The target is the KH-like domain of the GTPase Der from Polaromonas sp.

Target sequence: RKMSTPVLTRLLLEAVQFQQPQRSGMFRPKMRYAHQGGMNPPIIIIHGNSLEHVTEAYKRYLEGRFRKEFDLVGTPMRIQMKSSH

Starting minibinder: MSEEEEFEFESAEDAIKEVRKYRKDKKVLKKIVKQIEKEAEKFTKAELIRIILAVLEAYDEGDEELKKYLEKFIDKIWEVIDKLEEKAEEEEQQ

Predicted starting complex, target first:
Amino acid sequence: RKMSTPVLTRLLLEAVQFQQPQRSGMFRPKMRYAHQGGMNPPIIIIHGNSLEHVTEAYKRYLEGRFRKEFDLVGTPMRIQMKSSH
Amino acid sequence: MSEEEEFEFESAEDAIKEVRKYRKDKKVLKKIVKQIEKEAEKFTKAELIRIILAVLEAYDEGDEELKKYLEKFIDKIWEVIDKLEEKAEEEEQQ
Repeated sequence: RKMSTPVLTRLLLEAVQFQQPQRSGMFRPKMRYAHQGGMNPPIIIIHGNSLEHVTEAYKRYLEGRFRKEFDLVGTPMRIQMKSSH
Repeated sequence: MSEEEEFEFESAEDAIKEVRKYRKDKKVLKKIVKQIEKEAEKFTKAELIRIILAVLEAYDEGDEELKKYLEKFIDKIWEVIDKLEEKAEEEEQQ
């Protein structure tokens, strides 16, 4: 399934607004935009800062929101984090 | 005439309309987003996010060179957002 970048990014930012990722010391993970990196399985690539500090629990939270919105229940899906410094 | 274009956008909605109007014209779009970058600090976070989302419509249709250009623009807009948030936090602490 093809997922457009503005839709993915809107969903990402809404998810973050509803429940923000935990801070790590002086740094807060910041999620800037998302795009699709593959289709079989769907890969959602998230760009931002300090993403190495995102917990596995928060990644599962994001996966749940994307899976629900794109009707991907029962479909393998992966999130990749790309962090810039 | 100076190469420095005057600030043309009076609102975020005007900027969004220009991005959408020229989403398939790579050279004009690059000029539009560069001008938005120059004016970014006058917009709110919510407005800047709406501008980013409009630019991402062009991202999906762009070639690799345009995609990389727009990614850099988006990163710079987020730097403005982050700077505005840091300044607000510092003033609250004062």

Nothing here is measured in a lab: the structures and the effect of each edit are all computed predictions.

The first variant makes Gln35Asn/Glu39Gln/Glu65Asp/Ile77Leu in the binder, at positions in helices 2 and 4 with no steady target contact. The calculation is indifferent, so the starting design remains the parent, the best so far and the base for further edits. The new residues also miss the target, which probably explains why these conservative swaps are tolerated.

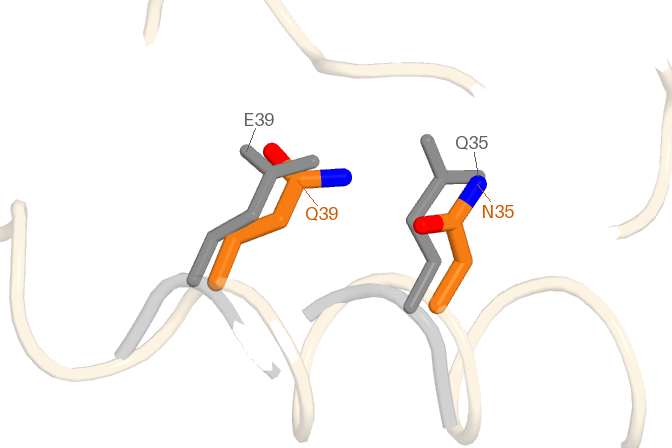
Gln35Asn/Glu39Gln, with old side chains gray and new ones orange; target residues, blue in close-ups, are too distant to appear here. Each close-up shows one of several predicted models, with close polar atoms joined by dashes; the text follows the consensus of the predictions, so the two can differ.

Next comes Asp60Tyr/Gly62Ser/Glu71Ala/Phe73Ile. Binder Asp60, in a loop, hydrogen-bonds to both the backbone and side chain of target Thr5, while Glu71 rests against target Tyr33. The calculation strongly disfavors this variant. It yields no reliable pose, so losing the compact aspartate anchor is only a plausible explanation.

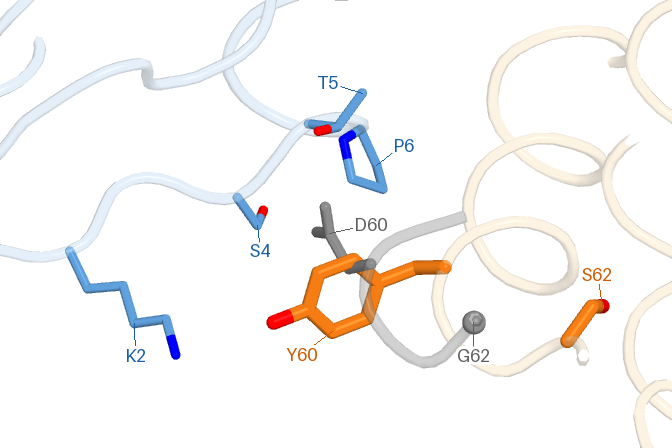
Asp60Tyr/Gly62Ser beside target Ser4, Thr5 and Pro6.

Leu56Tyr/Tyr59Thr/Glu71Met/Trp78Gln alters binder helices 3 and 4. Leu56 covers target Thr5, Pro6 and Thr9, Tyr59 meets target Thr5, and Glu71 meets target Tyr33. Trp78 lies against target Leu13 and Arg32, hydrogen-bonding to the latter's backbone. The combination is heavily disfavored. With no dependable complex predicted, no single edit can be blamed.

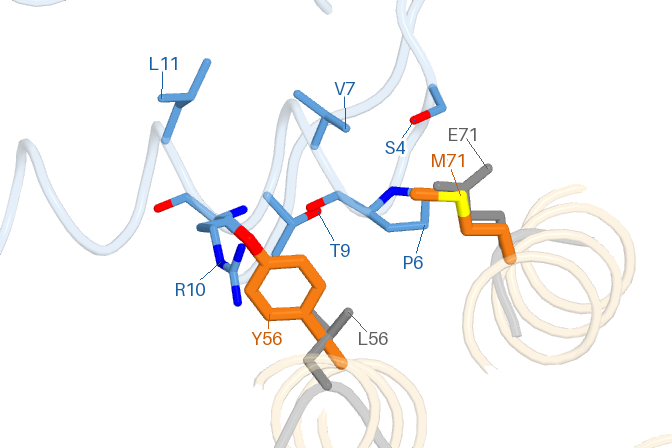
Leu56Tyr/Glu71Met, with the old binder overlaid on the new pose, near target Pro6, Thr9 and Arg10.

Asp75His/Glu79Asp changes two helix 4 residues: Asp75 forms a salt bridge with target Arg32, which Glu79 only grazes. The calculation favors this pair, and it becomes the parent. His75 hydrogen-bonds to target Arg32, including through the backbone, and leans on target Tyr33, while Asp79 takes up the salt bridge. Adding contacts while preserving a charge pair may be the benefit, though the edits are not separated.

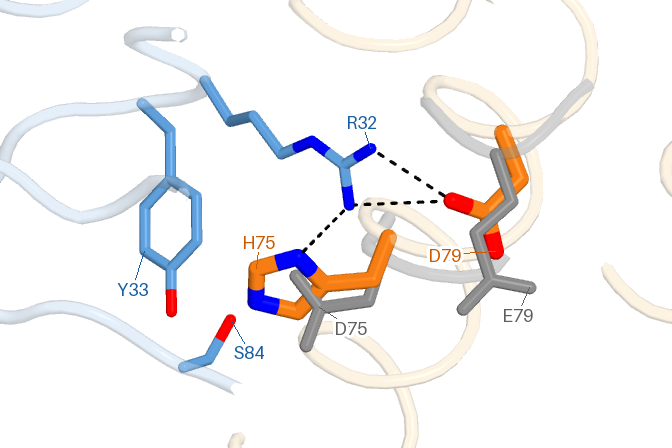
Asp75His/Glu79Asp with target Arg32, Tyr33 and Ser84.

Glu61Ala/Glu71Arg/His75Asp/Trp78Gln replaces both binder rings that engage target Arg32, along with two glutamates making little or no contact. It is strongly disfavored. Asp75 and Gln78 still bond to that arginine and new salt bridges form elsewhere, but position 78 no longer reaches target Leu13. Extra polar contacts seem a poor substitute for that hydrophobic packing.

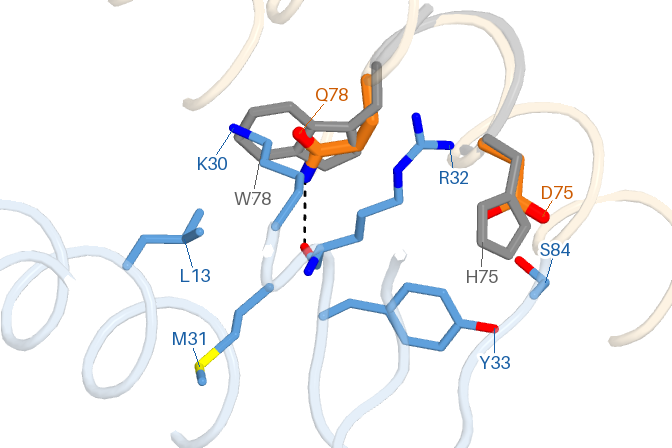
His75Asp/Trp78Gln among target Leu13, Lys30, Arg32 and Tyr33.

His75Leu/Trp78Tyr edits just those two partners of target Arg32. The calculation disfavors the result. Leu75 makes only glancing contacts, and binder Asp79 loses its salt bridge. Tyr78 keeps the backbone hydrogen bond but misses target Leu13, suggesting that an aromatic ring alone is not enough here.

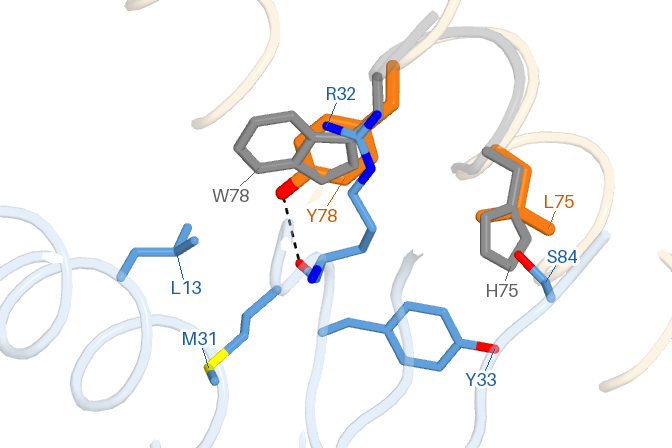
His75Leu/Trp78Tyr facing target Leu13, Arg32 and Tyr33.

In Tyr59Arg/Trp78Asp/Lys83Arg/Gln93Asn, the interface residues replaced are Tyr59, against target Thr5, and Trp78, against target Leu13 and Arg32. This variant is disfavored by a wide margin. Its placement on the target is uncertain, but trading two aromatic surfaces for charges would be expected to undermine packing.

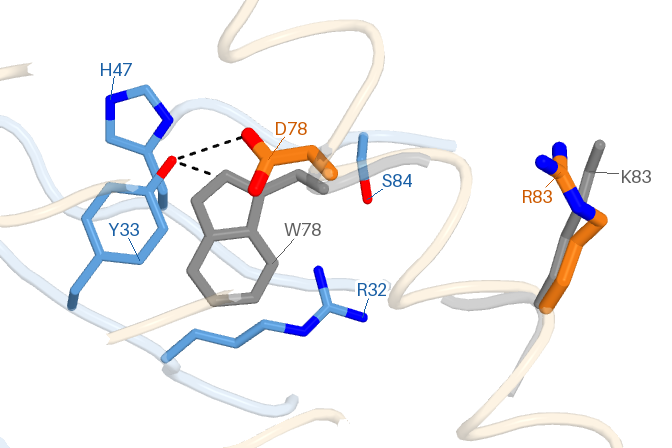
Trp78Asp/Lys83Arg, with the old binder overlaid on the new pose, near target Arg32, Tyr33 and His47.

Lys68Glu/His75Leu changes a noncontacting lysine and the histidine that hydrogen-bonds to target Arg32. The calculation rates it level with the parent, which stays. Leu75 settles against that arginine, and both the histidine's hydrogen bonds and the Asp79 salt bridge disappear without evident cost. This points to Trp78Tyr as the likelier problem in the earlier His75Leu/Trp78Tyr pair.

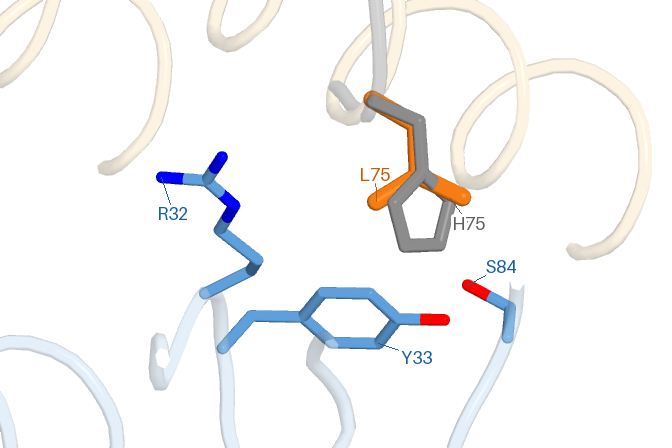
His75Leu next to target Arg32, Tyr33 and Ser84.

Glu4Tyr/Glu6Gly/Arg23Lys/Ile74Val combines three loop edits away from the interface with one at Ile74, which touches target Tyr33. It is slightly favored, and all four edits pass into the parent. The smaller Val74 keeps the same contact and the loop residues make none, so the contacts do not explain the gain.

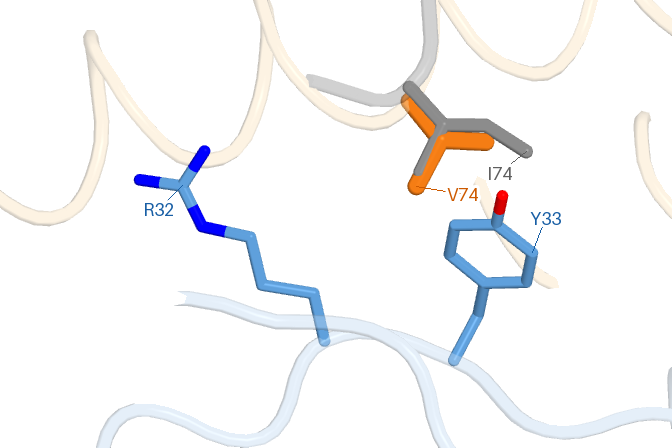
Ile74Val alongside target Arg32 and Tyr33.

Tyr4Glu/Val74Phe/His75Leu/Trp78Tyr reverses one loop edit and replaces three helix 4 residues that together cover target Leu13, Arg32 and Tyr33. The calculation strongly disfavors it. Phe74 still meets target Tyr33, but Leu75 hardly engages and Tyr78 again misses target Leu13. Binder Leu53 and Tyr59 also lose contacts, perhaps because the bulkier residue at 74 shifts how the helices sit.

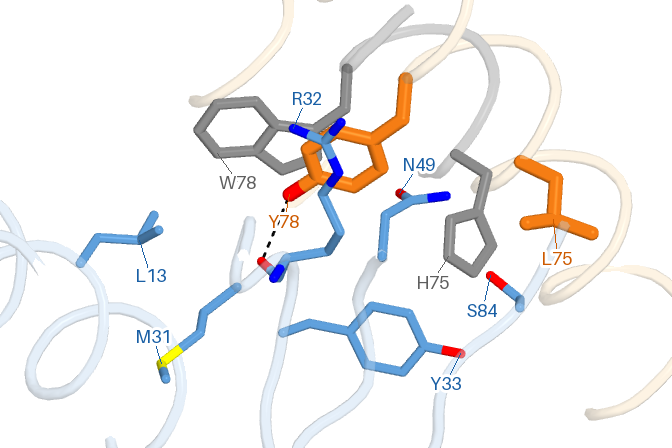
His75Leu/Trp78Tyr amid target Leu13, Arg32, Tyr33 and Ser84.

The next variant is Leu53Trp/Glu57Met/Glu71Met/Asp82Tyr. In helix 3, Leu53 fits against target Pro6, Thr9 and Arg10, and Glu57 against target Pro6. Glu71 touches target Tyr33, while Asp82 pairs with target Lys30 and Arg32. The set is heavily disfavored. No trustworthy pose emerges, leaving added bulk at 53 and lost charge at 82 as possible causes.

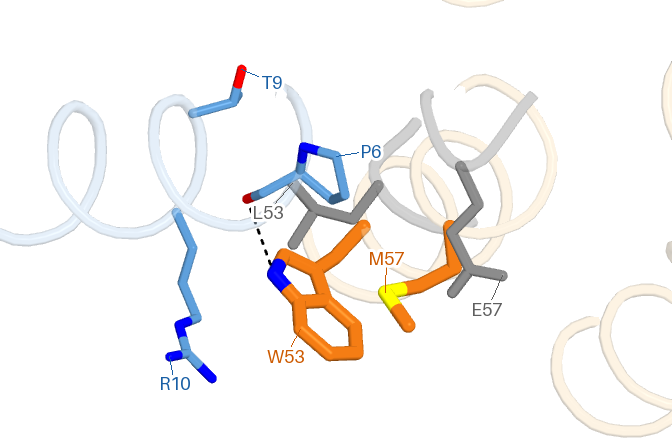
Leu53Trp/Glu57Met by target Pro6, Thr9 and Arg10.

Leu53Trp/Asp79Lys replaces the same leucine, which faces the target helix, and an aspartate paired with target Arg32. It too is strongly disfavored. Trp53 retains only target Arg10, Lys79 finds no steady partner, and binder Asp82 loses its bridge to target Arg32. An oversized ring and a positive charge near the arginine could both contribute.

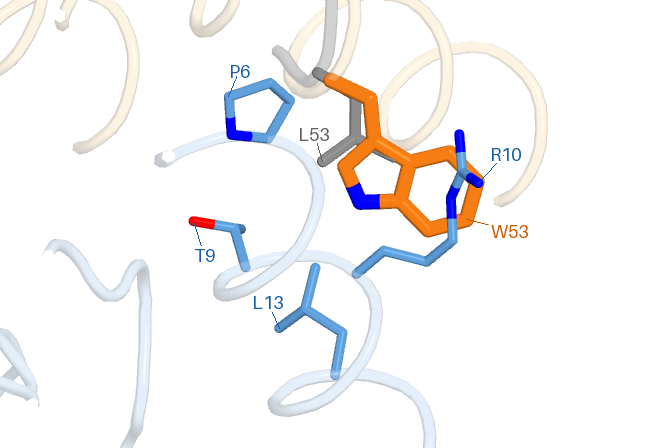
Leu53Trp with target Pro6, Thr9, Arg10 and Leu13.

Leu53Trp/Tyr59Met/Glu71Tyr/His75Tyr changes Leu53 along with Tyr59, which touches target Thr5 and His35, and two residues lying against target Tyr33. The calculation disfavors it sharply. Tyr75 gains a hydrogen bond to the backbone of target Gly48, but Met59 moves to target Tyr33, and Trp53 trades target Pro6 and Thr9 for Leu13. Every Trp53 variant has fared badly, suggesting a poor fit, although that edit never appears alone.

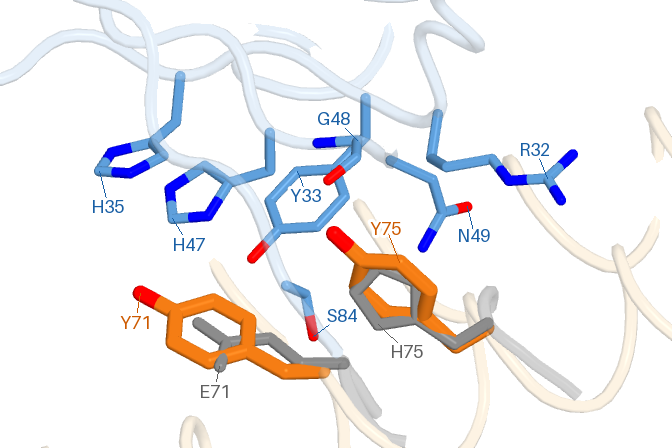
Glu71Tyr/His75Tyr near target Arg32, Tyr33, Gly48 and Ser84.

In Lys21Arg/Thr44Asn/Glu71Gly/Glu92Ala, only Glu71 starts with a steady contact, to target Tyr33. The calculation slightly favors the variant, making it the new parent. Gly71 scarcely reaches that tyrosine, binder Tyr59 now rests on it, and His75 shifts toward target Gly48. Removing the side chain may let its neighbors settle, though the other three edits could also matter.

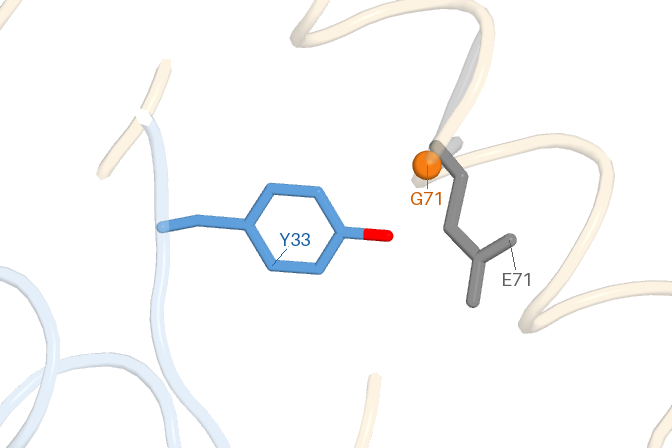
Glu71Gly beside target Tyr33.

Val28Ile/Gly71Lys/His75Glu/Trp78Phe alters a noncontacting valine, the new glycine and two rings. His75 now spans target Arg32, His47, Gly48 and Ser84, while Trp78 covers target Leu13 and Arg32. This variant is disfavored. Phe78 preserves the packing without the hydrogen bond, Lys71 reaches target Tyr33, and Glu75 merely skims the surface. A poorly placed glutamate at 75 or renewed bulk at 71 may contribute.

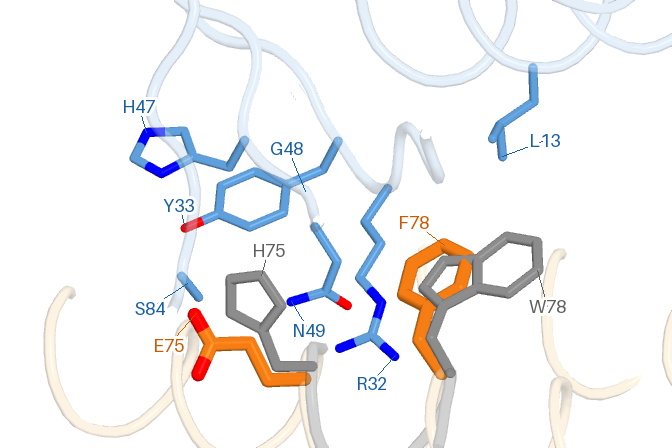
His75Glu/Trp78Phe among target Leu13, Arg32, His47 and Gly48.

Leu53Tyr/Leu56Ile edits two helix 3 leucines. In this parent, Leu53 sits on target Thr9 and Arg10, and Leu56 on target Thr5, Pro6 and Thr9. The pair is disfavored by the calculation. Both new residues keep those partners and Tyr53 even adds target Leu13, though binder Asp82 stops resting against target Lys30. The contacts offer little explanation; a wider ring or a side chain branched closer to the backbone may simply fit less snugly than leucine.

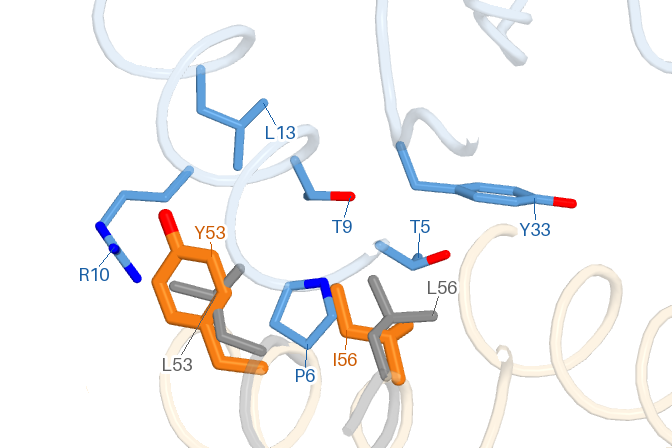
Leu53Tyr/Leu56Ile against target Thr5, Pro6, Thr9, Arg10 and Leu13.

Val74Ile/Trp78Phe slightly enlarges the residue touching target Tyr33 and shrinks the ring covering target Leu13 and Arg32. The calculation has no real preference, and the parent is kept. Ile74 holds its contact, and Phe78 retains both partners while giving up the backbone hydrogen bond. Since tyrosine and glutamine kept that bond but missed the leucine, nonpolar packing appears to be the more important job at 78.

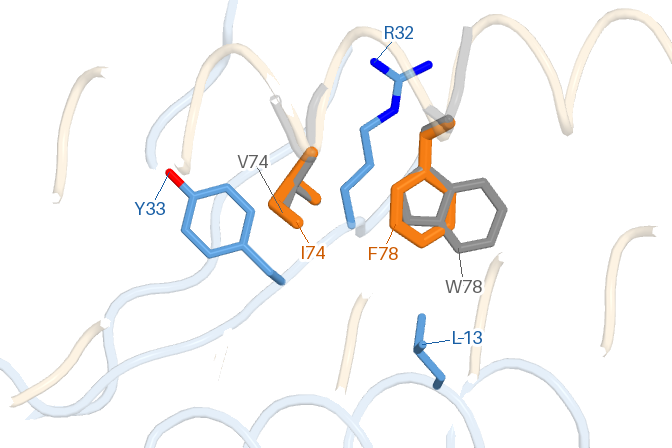
Val74Ile/Trp78Phe with target Leu13, Arg32 and Tyr33.

Gly6Val/Ala46Lys/Val74Ile/His75Asp changes two noncontacting positions, the valine on target Tyr33 and the histidine spanning target Arg32, His47, Gly48 and Ser84. It comes out about even, leaving the parent in place. Ile74 again meets the tyrosine, and Asp75 swaps the histidine's broad contacts for a salt bridge to target Arg32. Histidine thus seems dispensable here, which hints that Glu79Asp had a share in the gain from Asp75His/Glu79Asp.

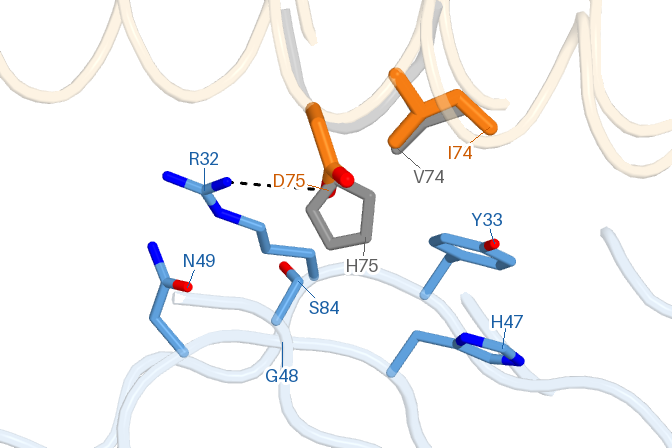
Val74Ile/His75Asp near target Arg32, Tyr33, His47 and Gly48.

In Ile49Leu/Asp60His/His75Tyr/Asp79Glu, the outgoing Ile49 only brushes target Leu13, Asp60 hydrogen-bonds to target Thr5, and His75 and Asp79 both engage target Arg32. The calculation disfavors the variant. His60 keeps the bonds to target Thr5 and Tyr75 bonds to the backbone of target Gly48, but Glu79 has no steady partner and binder Leu53 slips off target Arg10. Losing the short acids at 60 and 79 may outweigh the added ring contacts, though no edit is isolated.

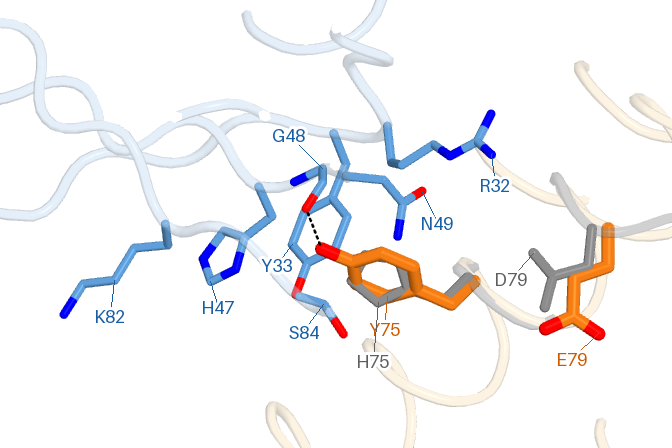
His75Tyr/Asp79Glu beside target Arg32, Tyr33, His47, Gly48 and Ser84.

The best design overall is the parent established by Lys21Arg/Thr44Asn/Glu71Gly/Glu92Ala, which also carries Asp75His/Glu79Asp and Glu4Tyr/Glu6Gly/Arg23Lys/Ile74Val. The calculation strongly favors it over the start and predicts its interface with confidence.

Final minibinder: MSEYEGFEFESAEDAIKEVRRYKKDKKVLKKIVKQIEKEAEKFNKAELIRIILAVLEAYDEGDEELKKYLGKFVHKIWDVIDKLEEKAEEEAQQ

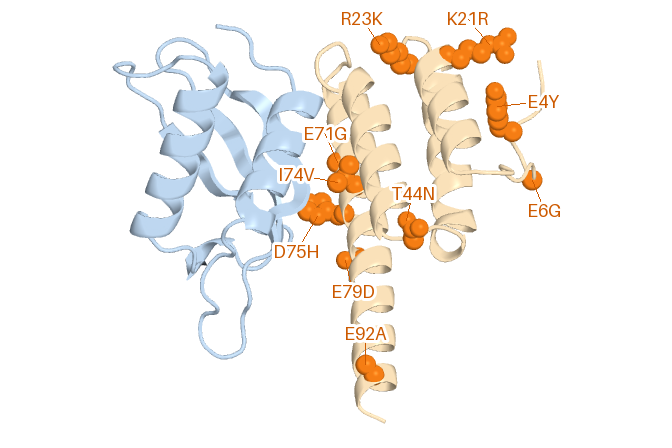
The whole final complex, with the target pale blue, the binder pale orange and side chains that differ from the start as orange spheres.

Against this target, the predictions favor a binder with well-fitted nonpolar packing flanked by short acidic side chains. On binder helix 3, that means leucines at 53 and 56 against the target helix from Thr5 to Arg10, with Glu57 on target Pro6 and Tyr59 across target Thr5, Tyr33 and His35. Asp60 in the following loop hydrogen-bonds to target Thr5.

On binder helix 4, they favor a ring at 78 that reaches target Leu13, either tryptophan or phenylalanine, and valine or isoleucine at 74 against target Tyr33. Aspartates at 79 and 82 complement the basic patch of target Lys30 and Arg32. Position 75 is more forgiving, with leucine and aspartate variants matching histidine, and 71 needs no side chain at all. Bearing in mind that the edits came in groups, the predictions argue against large aromatics at 53, 56 or 74, tyrosine, glutamine or aspartate at 78, a positive charge at 79, and replacing the aspartates at 60 and 82.